The binder covers a patch of acylphosphatase from Pyrobaculum aerophilum made of two neighboring loops and the helical surface beside them. It is an antibody Fv, with a heavy and a light variable domain.

Target sequence: MEMARAHVFIRGKVQGVFFRQSMKEVAMRNGVKGWVRNRSDGKTVEAVLEGPRDAVMKVLEWARIGPPGARVEDIEVQWEEYKGEFKDFKILPTV

Starting design: VH: QVQLVQSGGGVVQPRRSLRLSCAASGFTFSDYQMHWVRQAPGKGLEWVAVILPKYGFTYYADSVKGRFTVSRDNSKNTLYLQMNSLRAEDTSVYYCARGDQSSSSSSYLSLYSDTWGQGTLVTVSS VL: QPVLTQPPSASGSPGQRVTISCSGSSSNIGSLGVNWYQQLPGTAPKLLIYSNNKRPSGVPDRFSGSKSGTSASLAISGLQSEDEAVYYCAAPDISLNDAGVFGGGTKLTVL

Modelled complex:
């Protein structure tokens, strides 16, 4: 089982539409750990996803569409070395 | 004709339960997010809960989290609010409201609610 | 206190213009914007303005909205007696995990 870590920036109409809360639910259902937060620019959701590579990919595929009401215009994925540092999936404060 | 018709309200004692229903017609119910909004007598509006289409994710105001459950039955075009552990401060008129559509690429702001039910009074008293 | 702050009342005479303010924060109106609802006595709320300044079909153009920074304003020109209602601003709030918030409502009296 290949483990993966993705640092993700999702841009568009992605704030105020339950994006972070929906991503947390999708991540938990797929056994993906990490965090999600809004960026203060009003247009970016940032996340770190850790888990089995196929599970991380499932969360990313969902993120390309997002919840109803979202309009995802761009998604940037930075693959990083797996660290195994998370025990759950959290919503963090906006930065 | 888009319509939301509510039922299930009444007078109930504290710590008891009640289930509200909201029957939809005139639109593809399964495509829409649906909201509950309440209004205490003589007070303003308070958002309570939402259920999203497709995956059925639910989100709640902190004041009701853990006590209320929103659900839907797409085969009956009906939205429900299960209210457990009721408190006096839950006394309100409860409205269901239609939100945004799942397939829409619209620029609507979240909390866009263009169709509302008639309201159902829930009174929690001894 | 409601997360969004509105004056509790406003008034005007027929034909006049009135404005109703709504003060929010960077976590709601500032970042996302505002919708407005009209509630006539004894009725459910009705969507009046969405996405700061857009009117749904059937809402007269004498109703208009605007946003500046973290604040919003509803303007009603050509005031009519049937405009007597309570007006609510509403927005999602990112600090509350996108939960909806309403202002406390402004009761408009037509003199």
């Amino acid at each position: 089982m290949e483990m993966a870590r993705a640092h993700v920036f999702i841009r568009g109409k992605v704030q105020g539409v339950f994006f972070r809360q929906s991503m947390k639910e999708v991540a938990m259902r797929n056994g993906v750990k990490g965090w999600v937060r809004n960026r203060s620019d009003g247009k970016t959701v940032e996340a770190v996803l850790e888990g089995p590579r196929d599970a991380v990919m499932k969360v990313l595929e969902w993120a390309r569409i997002g919840p109803p009401g979202a309009r995802v215009e761009d998604i940037e994925v930075q693959w990083e070395e797996y660290k195994g540092e998370f025990k759950d999936f959290k919503i963090l404060p906006t930065v | 004709q888009v319509q939301l018709v509510q039922s299930g309200g009444g007078v109930v004692q504290p710590r008891r339960s009640l289930r509200l229903s909201c029957a939809a017609s005139g639109f593809t119910f399964s495509d829409y997010q649906m909201h509950w909004v309440r209004q205490a007598p003589g007070k303003g509006l308070e958002w309570v809960a939402v259920i999203l289409p497709k995956y059925g994710f639910t989100y709640y105001a902190d004041s009701v989290k853990g006590r209320f459950t929103v659900s839907r039955d797409n085969s009956k075009n009906t939205l429900y609010l299960q209210m457990n552990s009721l408190r006096a401060e839950d006394t309100s008129v409860y409205y269901c409201a239609r939100g945004d559509q799942s397939s829409s690429s619209s620029s609507y702001l979240s909390l866009y609610s263009d169709t509302w039910g008639q309201g159902t009074l829930v009174t929690v008293s001894s | 206190q409601p997360v969004l702050t509105q004056p509790p009342s406003a008034s005007g005479s027929p034909g006049q213009r009135v404005t109703i303010s709504c003060s929010g924060s960077s976590s709601n109106i500032g970042s996302l914007g505002v919708n407005w609802y009209q509630q006539l006595p004894g009725t459910a709320p009705k969507l009046l303005i969405y996405s700061n300044n857009k009117r749904p079909s059937g809402v007269p153009d004498r109703f208009s909205g605007s946003k500046s920074g973290t604040s919003a304003s509803l303007a009603i020109s050509g005031l009519q007696s049937e405009d007597e209602a309570v007006y609510y601003c509403a927005a999602p709030d990112i600090s509350l995990n996108d939960a909806g918030v309403f202002g406390g409502g402004t009761k408009l009296t037509v003199l």

Binder residues carry H: for the heavy chain or L: for the light chain, and unprefixed residues belong to the target. Numbering runs sequentially along each chain, not by an antibody scheme. Structures and outcomes alike come from computational prediction, not from an assay. Each mutant is compared with the reference, the best design so far.

## Mutant 1: H:Gln101Ser

H:Gln101, in CDR-H3, only grazes Pro68. The thing to know about H:Gln101Ser is that it leaves the predicted interaction with the target about the same. Serine grazes Pro68 too, so shortening the side chain seems to change little here. The starting design remains the reference.

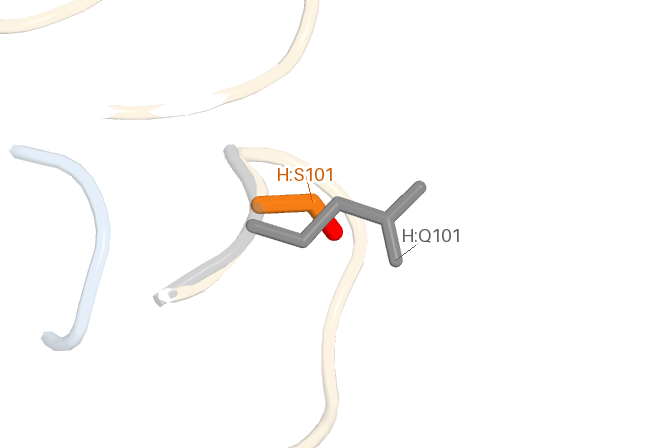
H:Gln101Ser, with the old side chain gray and the new one orange; target residues, blue in close-ups, are too distant to appear here. Only one of the repeated predictions is pictured each time, with dashes for its possible hydrogen bonds; the description keeps to bonds found in a majority of the models.

## Mutant 2: H:Gln33Asn

H:Gln33, in CDR-H1, has marginal contact with Pro68. In this binder, H:Gln33Asn boosts predicted binding, and the mutant becomes the reference. Asparagine rests against Pro68, and H:Asp100 replaces H:Ser102 against the same ring. An amide shorter by one methylene probably lets the loops fit more closely around the proline.

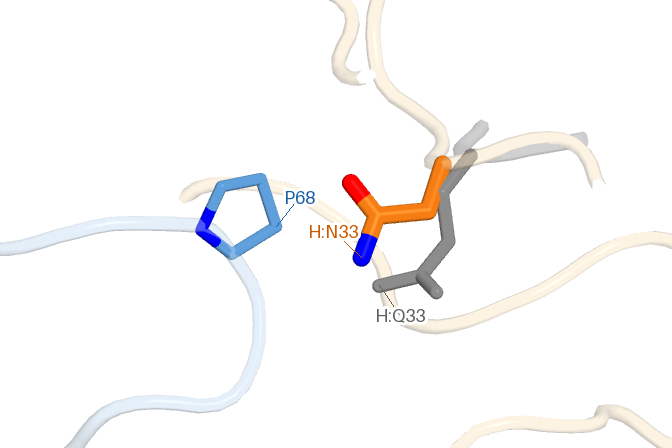
H:Gln33Asn beside the target's Pro68.

## Mutant 3: L:Asp98Asn

L:Asp98, in CDR-L3, hydrogen-bonds to the backbone of Gly16, Val17 and Phe18, lies against Gly16 and Phe18, and forms a salt bridge with Arg20. L:Asp98Asn is predicted to disfavor complex formation strongly. No reliable placement of the binder emerges. Asparagine keeps the size but loses the charge, which suggests that the loop's backbone NH groups and Arg20 want an anion.

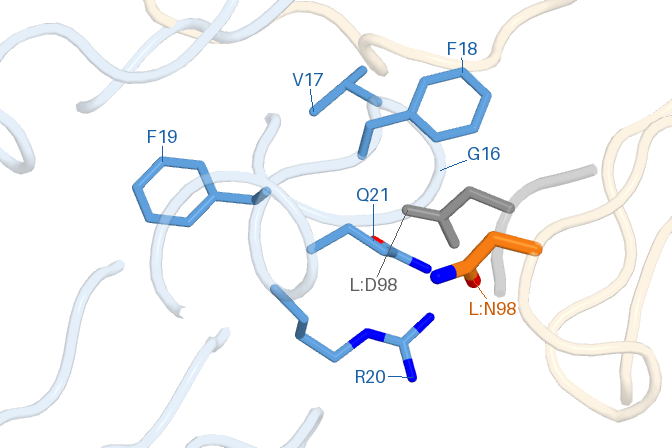
L:Asp98Asn laid onto the reference pose, with target residues Gly16 through Gln21.

## Mutant 4: H:Asn33Phe

H:Asn33 sits against Pro68. The thing to know about H:Asn33Phe is that it weakens the modelled interaction. Phenylalanine still meets Pro68, and H:Ser102 regains it, but H:Leu52 loses Pro68 and H:Asp100 loses both Pro68 and Gly69. Aromatic rings often stack well on proline, yet this one seems to crowd out its neighbors.

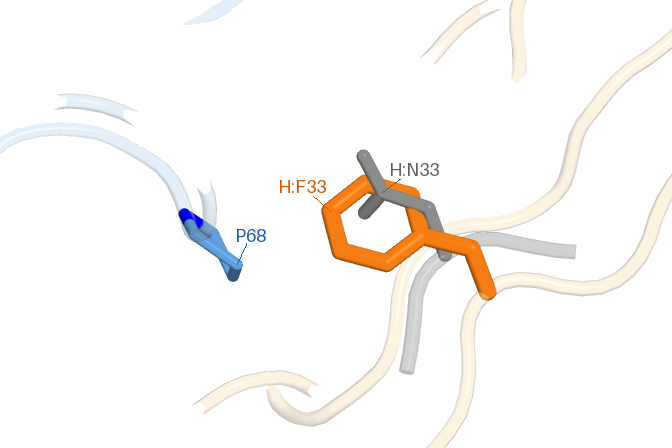
H:Asn33Phe beside the target's Pro68.

## Mutant 5: H:Ser106Arg

H:Ser106, in CDR-H3, has no persistent contact with the target. In this binder, H:Ser106Arg greatly reduces predicted binding. The new arginine just brushes Arg71. Like charges may repel, but the added bulk could also disturb the shape of CDR-H3.

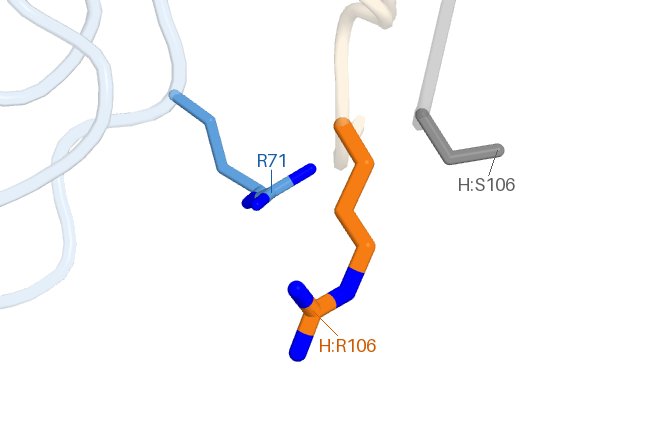
H:Ser106Arg near the target's Arg71, with the old binder laid onto the new pose.

## Mutant 6: L:Asp98Glu

This edit lengthens L:Asp98, the partner of Arg20 and the Gly16 to Phe18 backbone, while keeping its charge. L:Asp98Glu is expected to disfavor complex formation strongly. The modelled complex is too uncertain to assign contacts. Charge alone appears insufficient: the extra methylene probably carries the carboxylate past its hydrogen-bonding position.

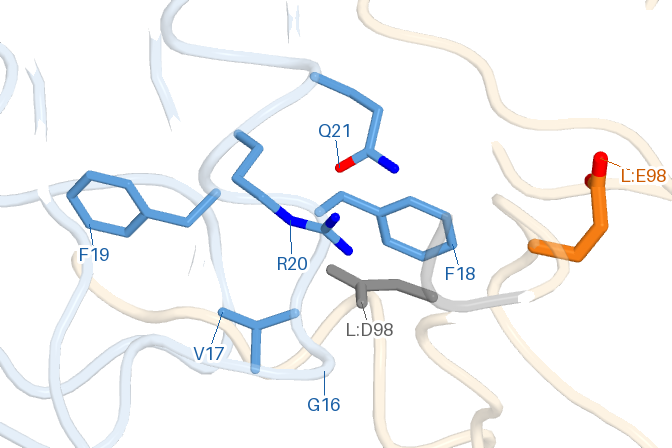
L:Asp98Glu laid onto the reference pose, with target residues Gly16 through Gln21.

## Mutant 7: L:Pro92Gln + L:Asp98Trp

In CDR-L3, L:Pro92 rests on Gly16, while L:Asp98 holds the same target loop and Arg20. The thing to know about L:Pro92Gln + L:Asp98Trp is that it greatly weakens the predicted interaction. The binder finds no dependable orientation. Losing the aspartate could be enough, judging from its other replacements, but neither edit is isolated here.

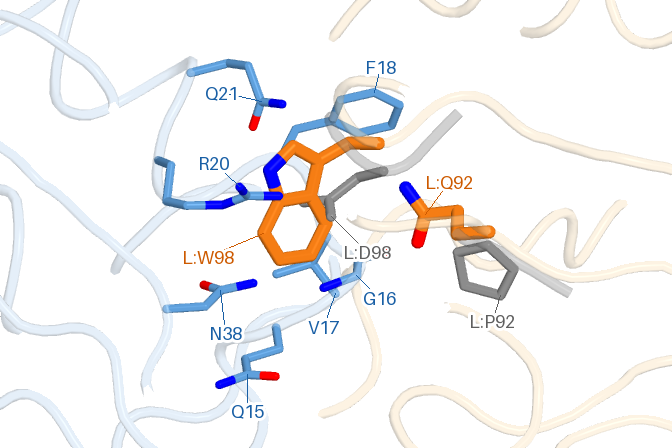
L:Pro92Gln + L:Asp98Trp laid onto the reference pose, with target residues including Gly16, Phe18 and Arg20.

## Mutant 8: H:Gln101Ser

With H:Asn33 now in place, H:Gln101 lightly touches Pro68 and Gly69. In this binder, H:Gln101Ser boosts computed binding, and the edit joins the reference. Serine makes the same faint contacts, so they do not explain the gain. The edit is neutral in the starting design, which suggests that its effect depends on the residue at H:33.

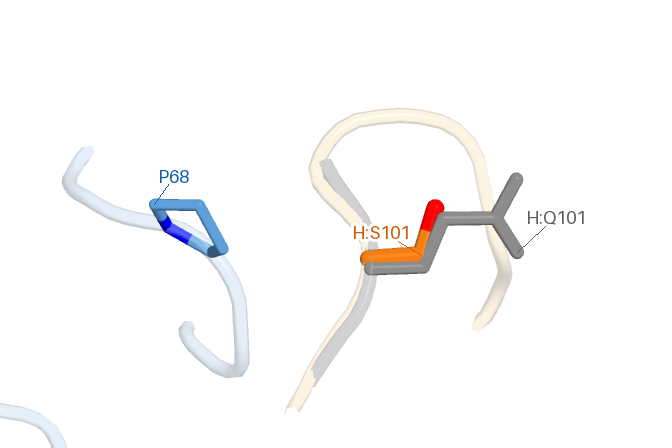
H:Gln101Ser near the target's Pro68.

## Mutant 9: H:Ser106Trp

Here a large, uncharged ring replaces H:Ser106, which has no lasting target contact. H:Ser106Trp is predicted to disfavor complex formation strongly. Tryptophan makes no lasting contact either, so contacts offer no explanation. Since arginine is also costly, bulk within CDR-H3 is a more plausible common cause than charge.

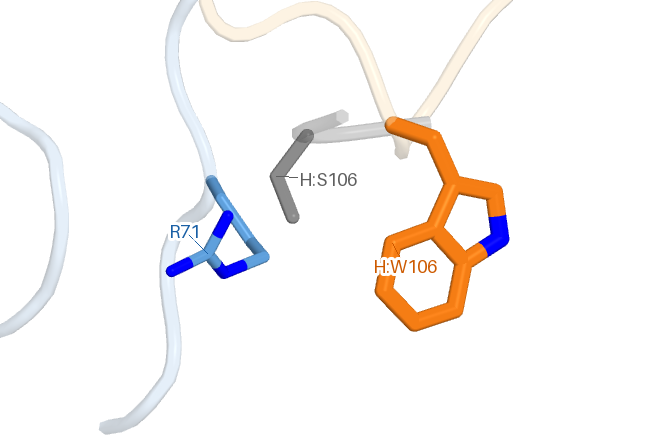
H:Ser106Trp with the target's Arg71.

## Mutant 10: H:Phe57Leu

H:Phe57, in CDR-H2, lies along a target helix, across Ser22, Glu25, Val26 and Arg29. The thing to know about H:Phe57Leu is that it weakens the computed interaction. Leucine reaches only Ser22 and Glu25, and H:Tyr59 loses its hydrogen bonds to Ser22. H:Leu52 shifts from Pro68 to Phe18, while H:Tyr55 picks up Val26. The broad ring probably both covers the helix and positions its neighbors.

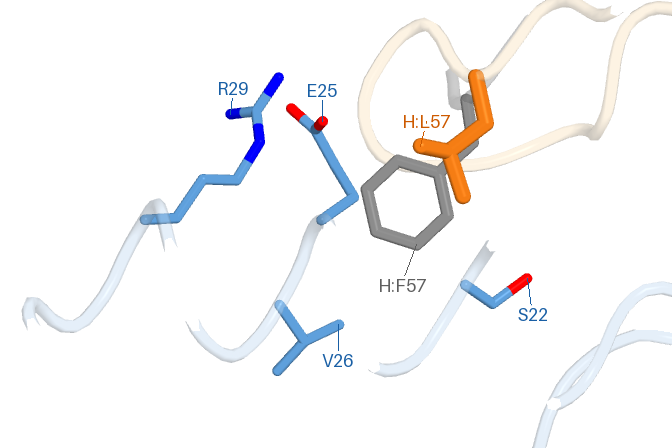
H:Phe57Leu with the target's Ser22, Glu25, Val26 and Arg29.

## Mutant 11: H:Tyr55Lys + H:Ser101Arg

H:Tyr55, in CDR-H2, leans on Trp62 and hydrogen-bonds through its backbone to Arg29, while H:Ser101 skims Pro68 and Gly69. In this binder, H:Tyr55Lys + H:Ser101Arg sharply reduces predicted binding. No trustworthy arrangement of the complex results. Lost aromatic packing, positive charge near Arg29 or crowding in CDR-H3 could each contribute, and the edits cannot be judged separately.

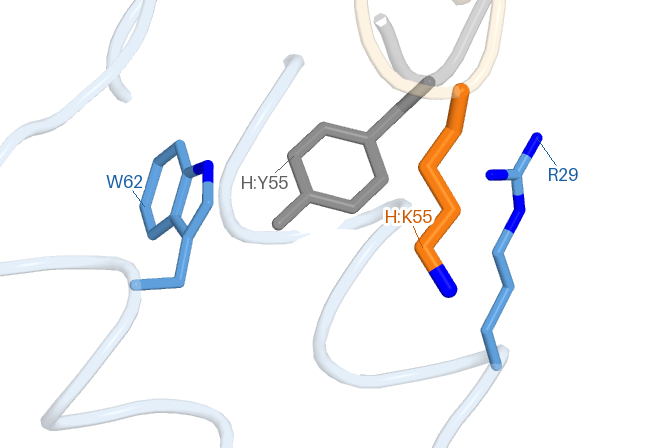
H:Tyr55Lys with the target's Arg29 and Trp62.

## Mutant 12: H:Tyr108Phe

H:Tyr108, in CDR-H3, makes glancing contact with Gly69. By prediction, H:Tyr108Phe likely disfavors complex formation. Phenylalanine brushes Val17 as well as Gly69. The missing hydroxyl may matter to the loop's shape or solvation, but these light contacts do not establish a reason.

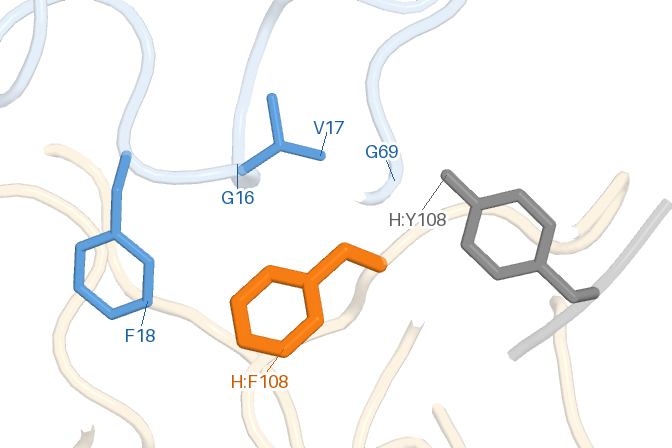
H:Tyr108Phe with the target's Gly16, Val17, Phe18 and Gly69, the old binder laid onto the new pose.

## Mutant 13: L:Asp98Thr

A branched, hydroxyl-bearing side chain replaces L:Asp98 opposite Arg20 and the Gly16 to Phe18 backbone. The thing to know about L:Asp98Thr is that it severely weakens the predicted interaction. The binder's position becomes uncertain. Threonine can hydrogen-bond but cannot form a salt bridge, consistent with a site that needs both the charge and the reach of aspartate.

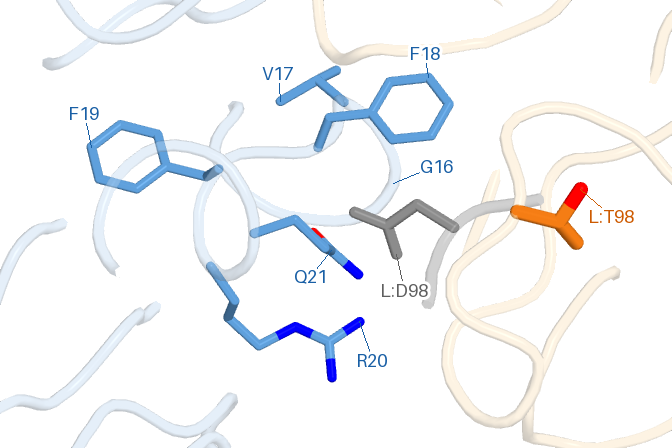
L:Asp98Thr laid onto the reference pose, with target residues Gly16 through Gln21.

## Mutant 14: H:Tyr59Asn

H:Tyr59, in CDR-H2, presses against Phe18 and Gln21 and hydrogen-bonds to the backbone and side chain of Ser22. In this binder, H:Tyr59Asn reduces modelled binding. Asparagine retains only a faint touch on Phe18. H:Phe57 leaves Ser22, Glu25 and Val26 for Phe18 and Gln21, and H:Tyr55 gains Val26. Asparagine seems too short for tyrosine's job, and the neighboring ring fills in at the expense of its own contacts.

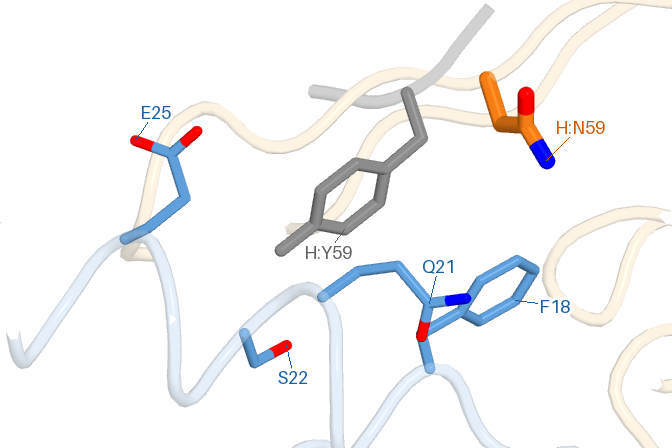
H:Tyr59Asn with the target's Phe18, Gln21, Ser22 and Glu25.

## Mutant 15: H:Asn33Phe

H:Asn33 still rests on Pro68, in a reference that now includes H:Ser101. H:Asn33Phe is predicted to disfavor complex formation, this time strongly. The ring contacts Pro68, but H:Leu52 and H:Asp100 lose it, and the H:Tyr55 backbone loses its hydrogen bond to Arg29. Crowding is again the likely cause, here apparently reaching farther into CDR-H2.

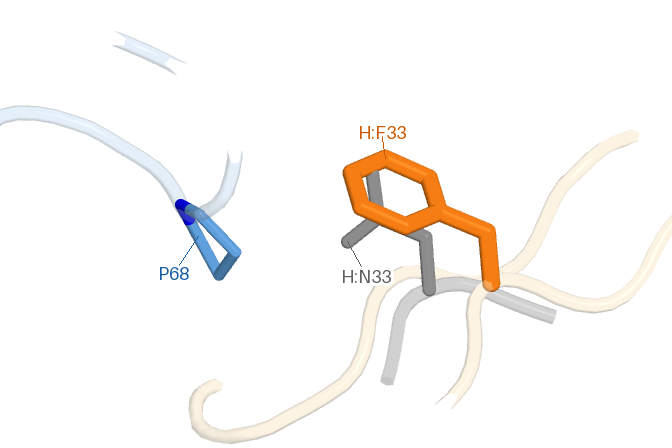
H:Asn33Phe with the target's Pro68.

## Mutant 16: H:Tyr108Trp

This edit enlarges the ring of H:Tyr108, which only just reaches Gly69. The thing to know about H:Tyr108Trp is that it weakens the predicted interaction. Tryptophan settles against Lys13, so a new contact need not mean a better design. Both replacements at H:108 lack tyrosine's hydroxyl, hinting that aromatic character alone is not enough.

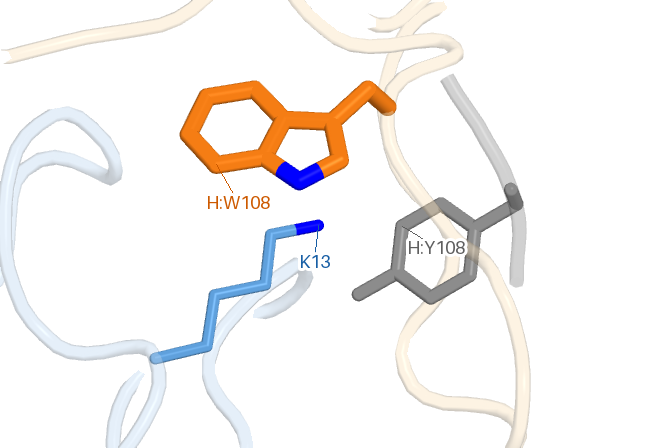
H:Tyr108Trp with the target's Lys13, the old binder laid onto the new pose.

## Mutant 17: H:Asp100Pro + L:Asn97Asp

H:Asp100, in CDR-H3, lies against Pro68 and Gly69. L:Asn97, in CDR-L3, contacts Gln21 and hydrogen-bonds to it through its own backbone. In this binder, H:Asp100Pro + L:Asn97Asp boosts predicted binding, and both edits are kept. The new residues preserve those contacts, and H:Leu109 now meets Gly16. Proline may stiffen CDR-H3, and aspartate may suit the positive charge of nearby Arg20, but neither edit can be credited alone.

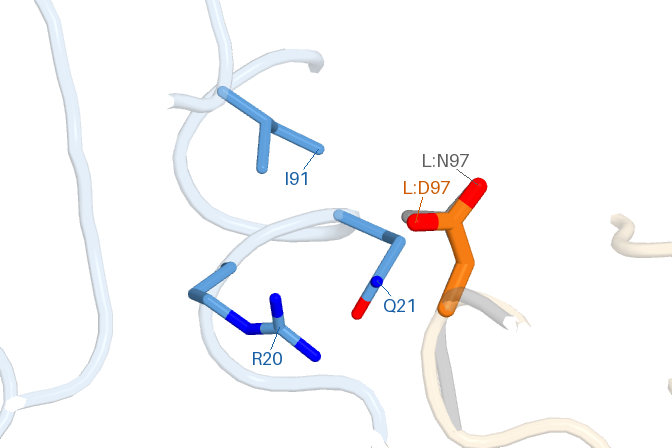
L:Asn97Asp with the target's Arg20, Gln21 and Ile91.

## The final design and what the target wants

The best design overall carries H:Gln33Asn + H:Asp100Pro + H:Gln101Ser + L:Asn97Asp. Its predicted binding is far better than that of the starting design, and its interface is modelled with confidence.

Final sequence: VH: QVQLVQSGGGVVQPRRSLRLSCAASGFTFSDYNMHWVRQAPGKGLEWVAVILPKYGFTYYADSVKGRFTVSRDNSKNTLYLQMNSLRAEDTSVYYCARGPSSSSSSSYLSLYSDTWGQGTLVTVSS VL: QPVLTQPPSASGSPGQRVTISCSGSSSNIGSLGVNWYQQLPGTAPKLLIYSNNKRPSGVPDRFSGSKSGTSASLAISGLQSEDEAVYYCAAPDISLDDAGVFGGGTKLTVL

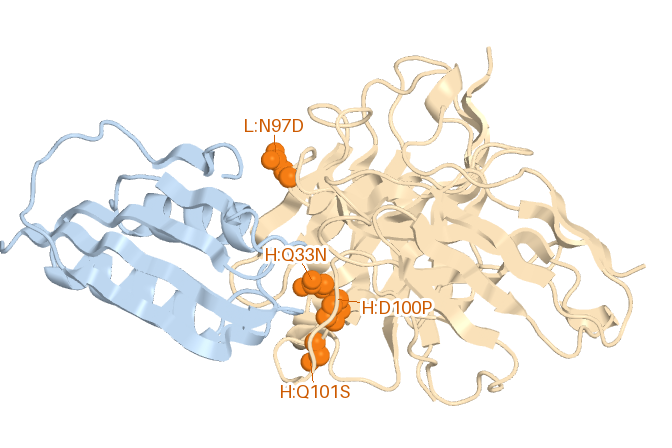
The whole final complex, with the target pale blue, the binder pale orange and side chains that differ from the start as orange spheres.

The predictions most clearly favor aspartate at L:98, facing Arg20 and the Gly16 to Phe18 backbone. Neither the neutral replacements tried nor the longer glutamate can stand in for it. Along the helix they favor aromatic residues: H:Phe57 to span Ser22 to Arg29, and H:Tyr59 to cover Phe18 and hydrogen-bond to Ser22. H:Tyr55 on Trp62, and H:Trp47 and H:Val50 on Phe18, extend the modelled interface, though none is tested alone.

Around Pro68 and Gly69, the predictions favor compact side chains: asparagine at H:33, serine at H:101 once that asparagine is present, and proline at H:100 when paired with aspartate at L:97. Farther along CDR-H3, where the backbones of H:Tyr108 and H:Ser110 bond to those of Gly69 and Gly16, they prefer tyrosine to phenylalanine or tryptophan at H:108. They argue against shrinking H:Phe57 or H:Tyr59, and against adding bulk at H:33 or H:106, even though H:Ser106 makes no steady contact with the target.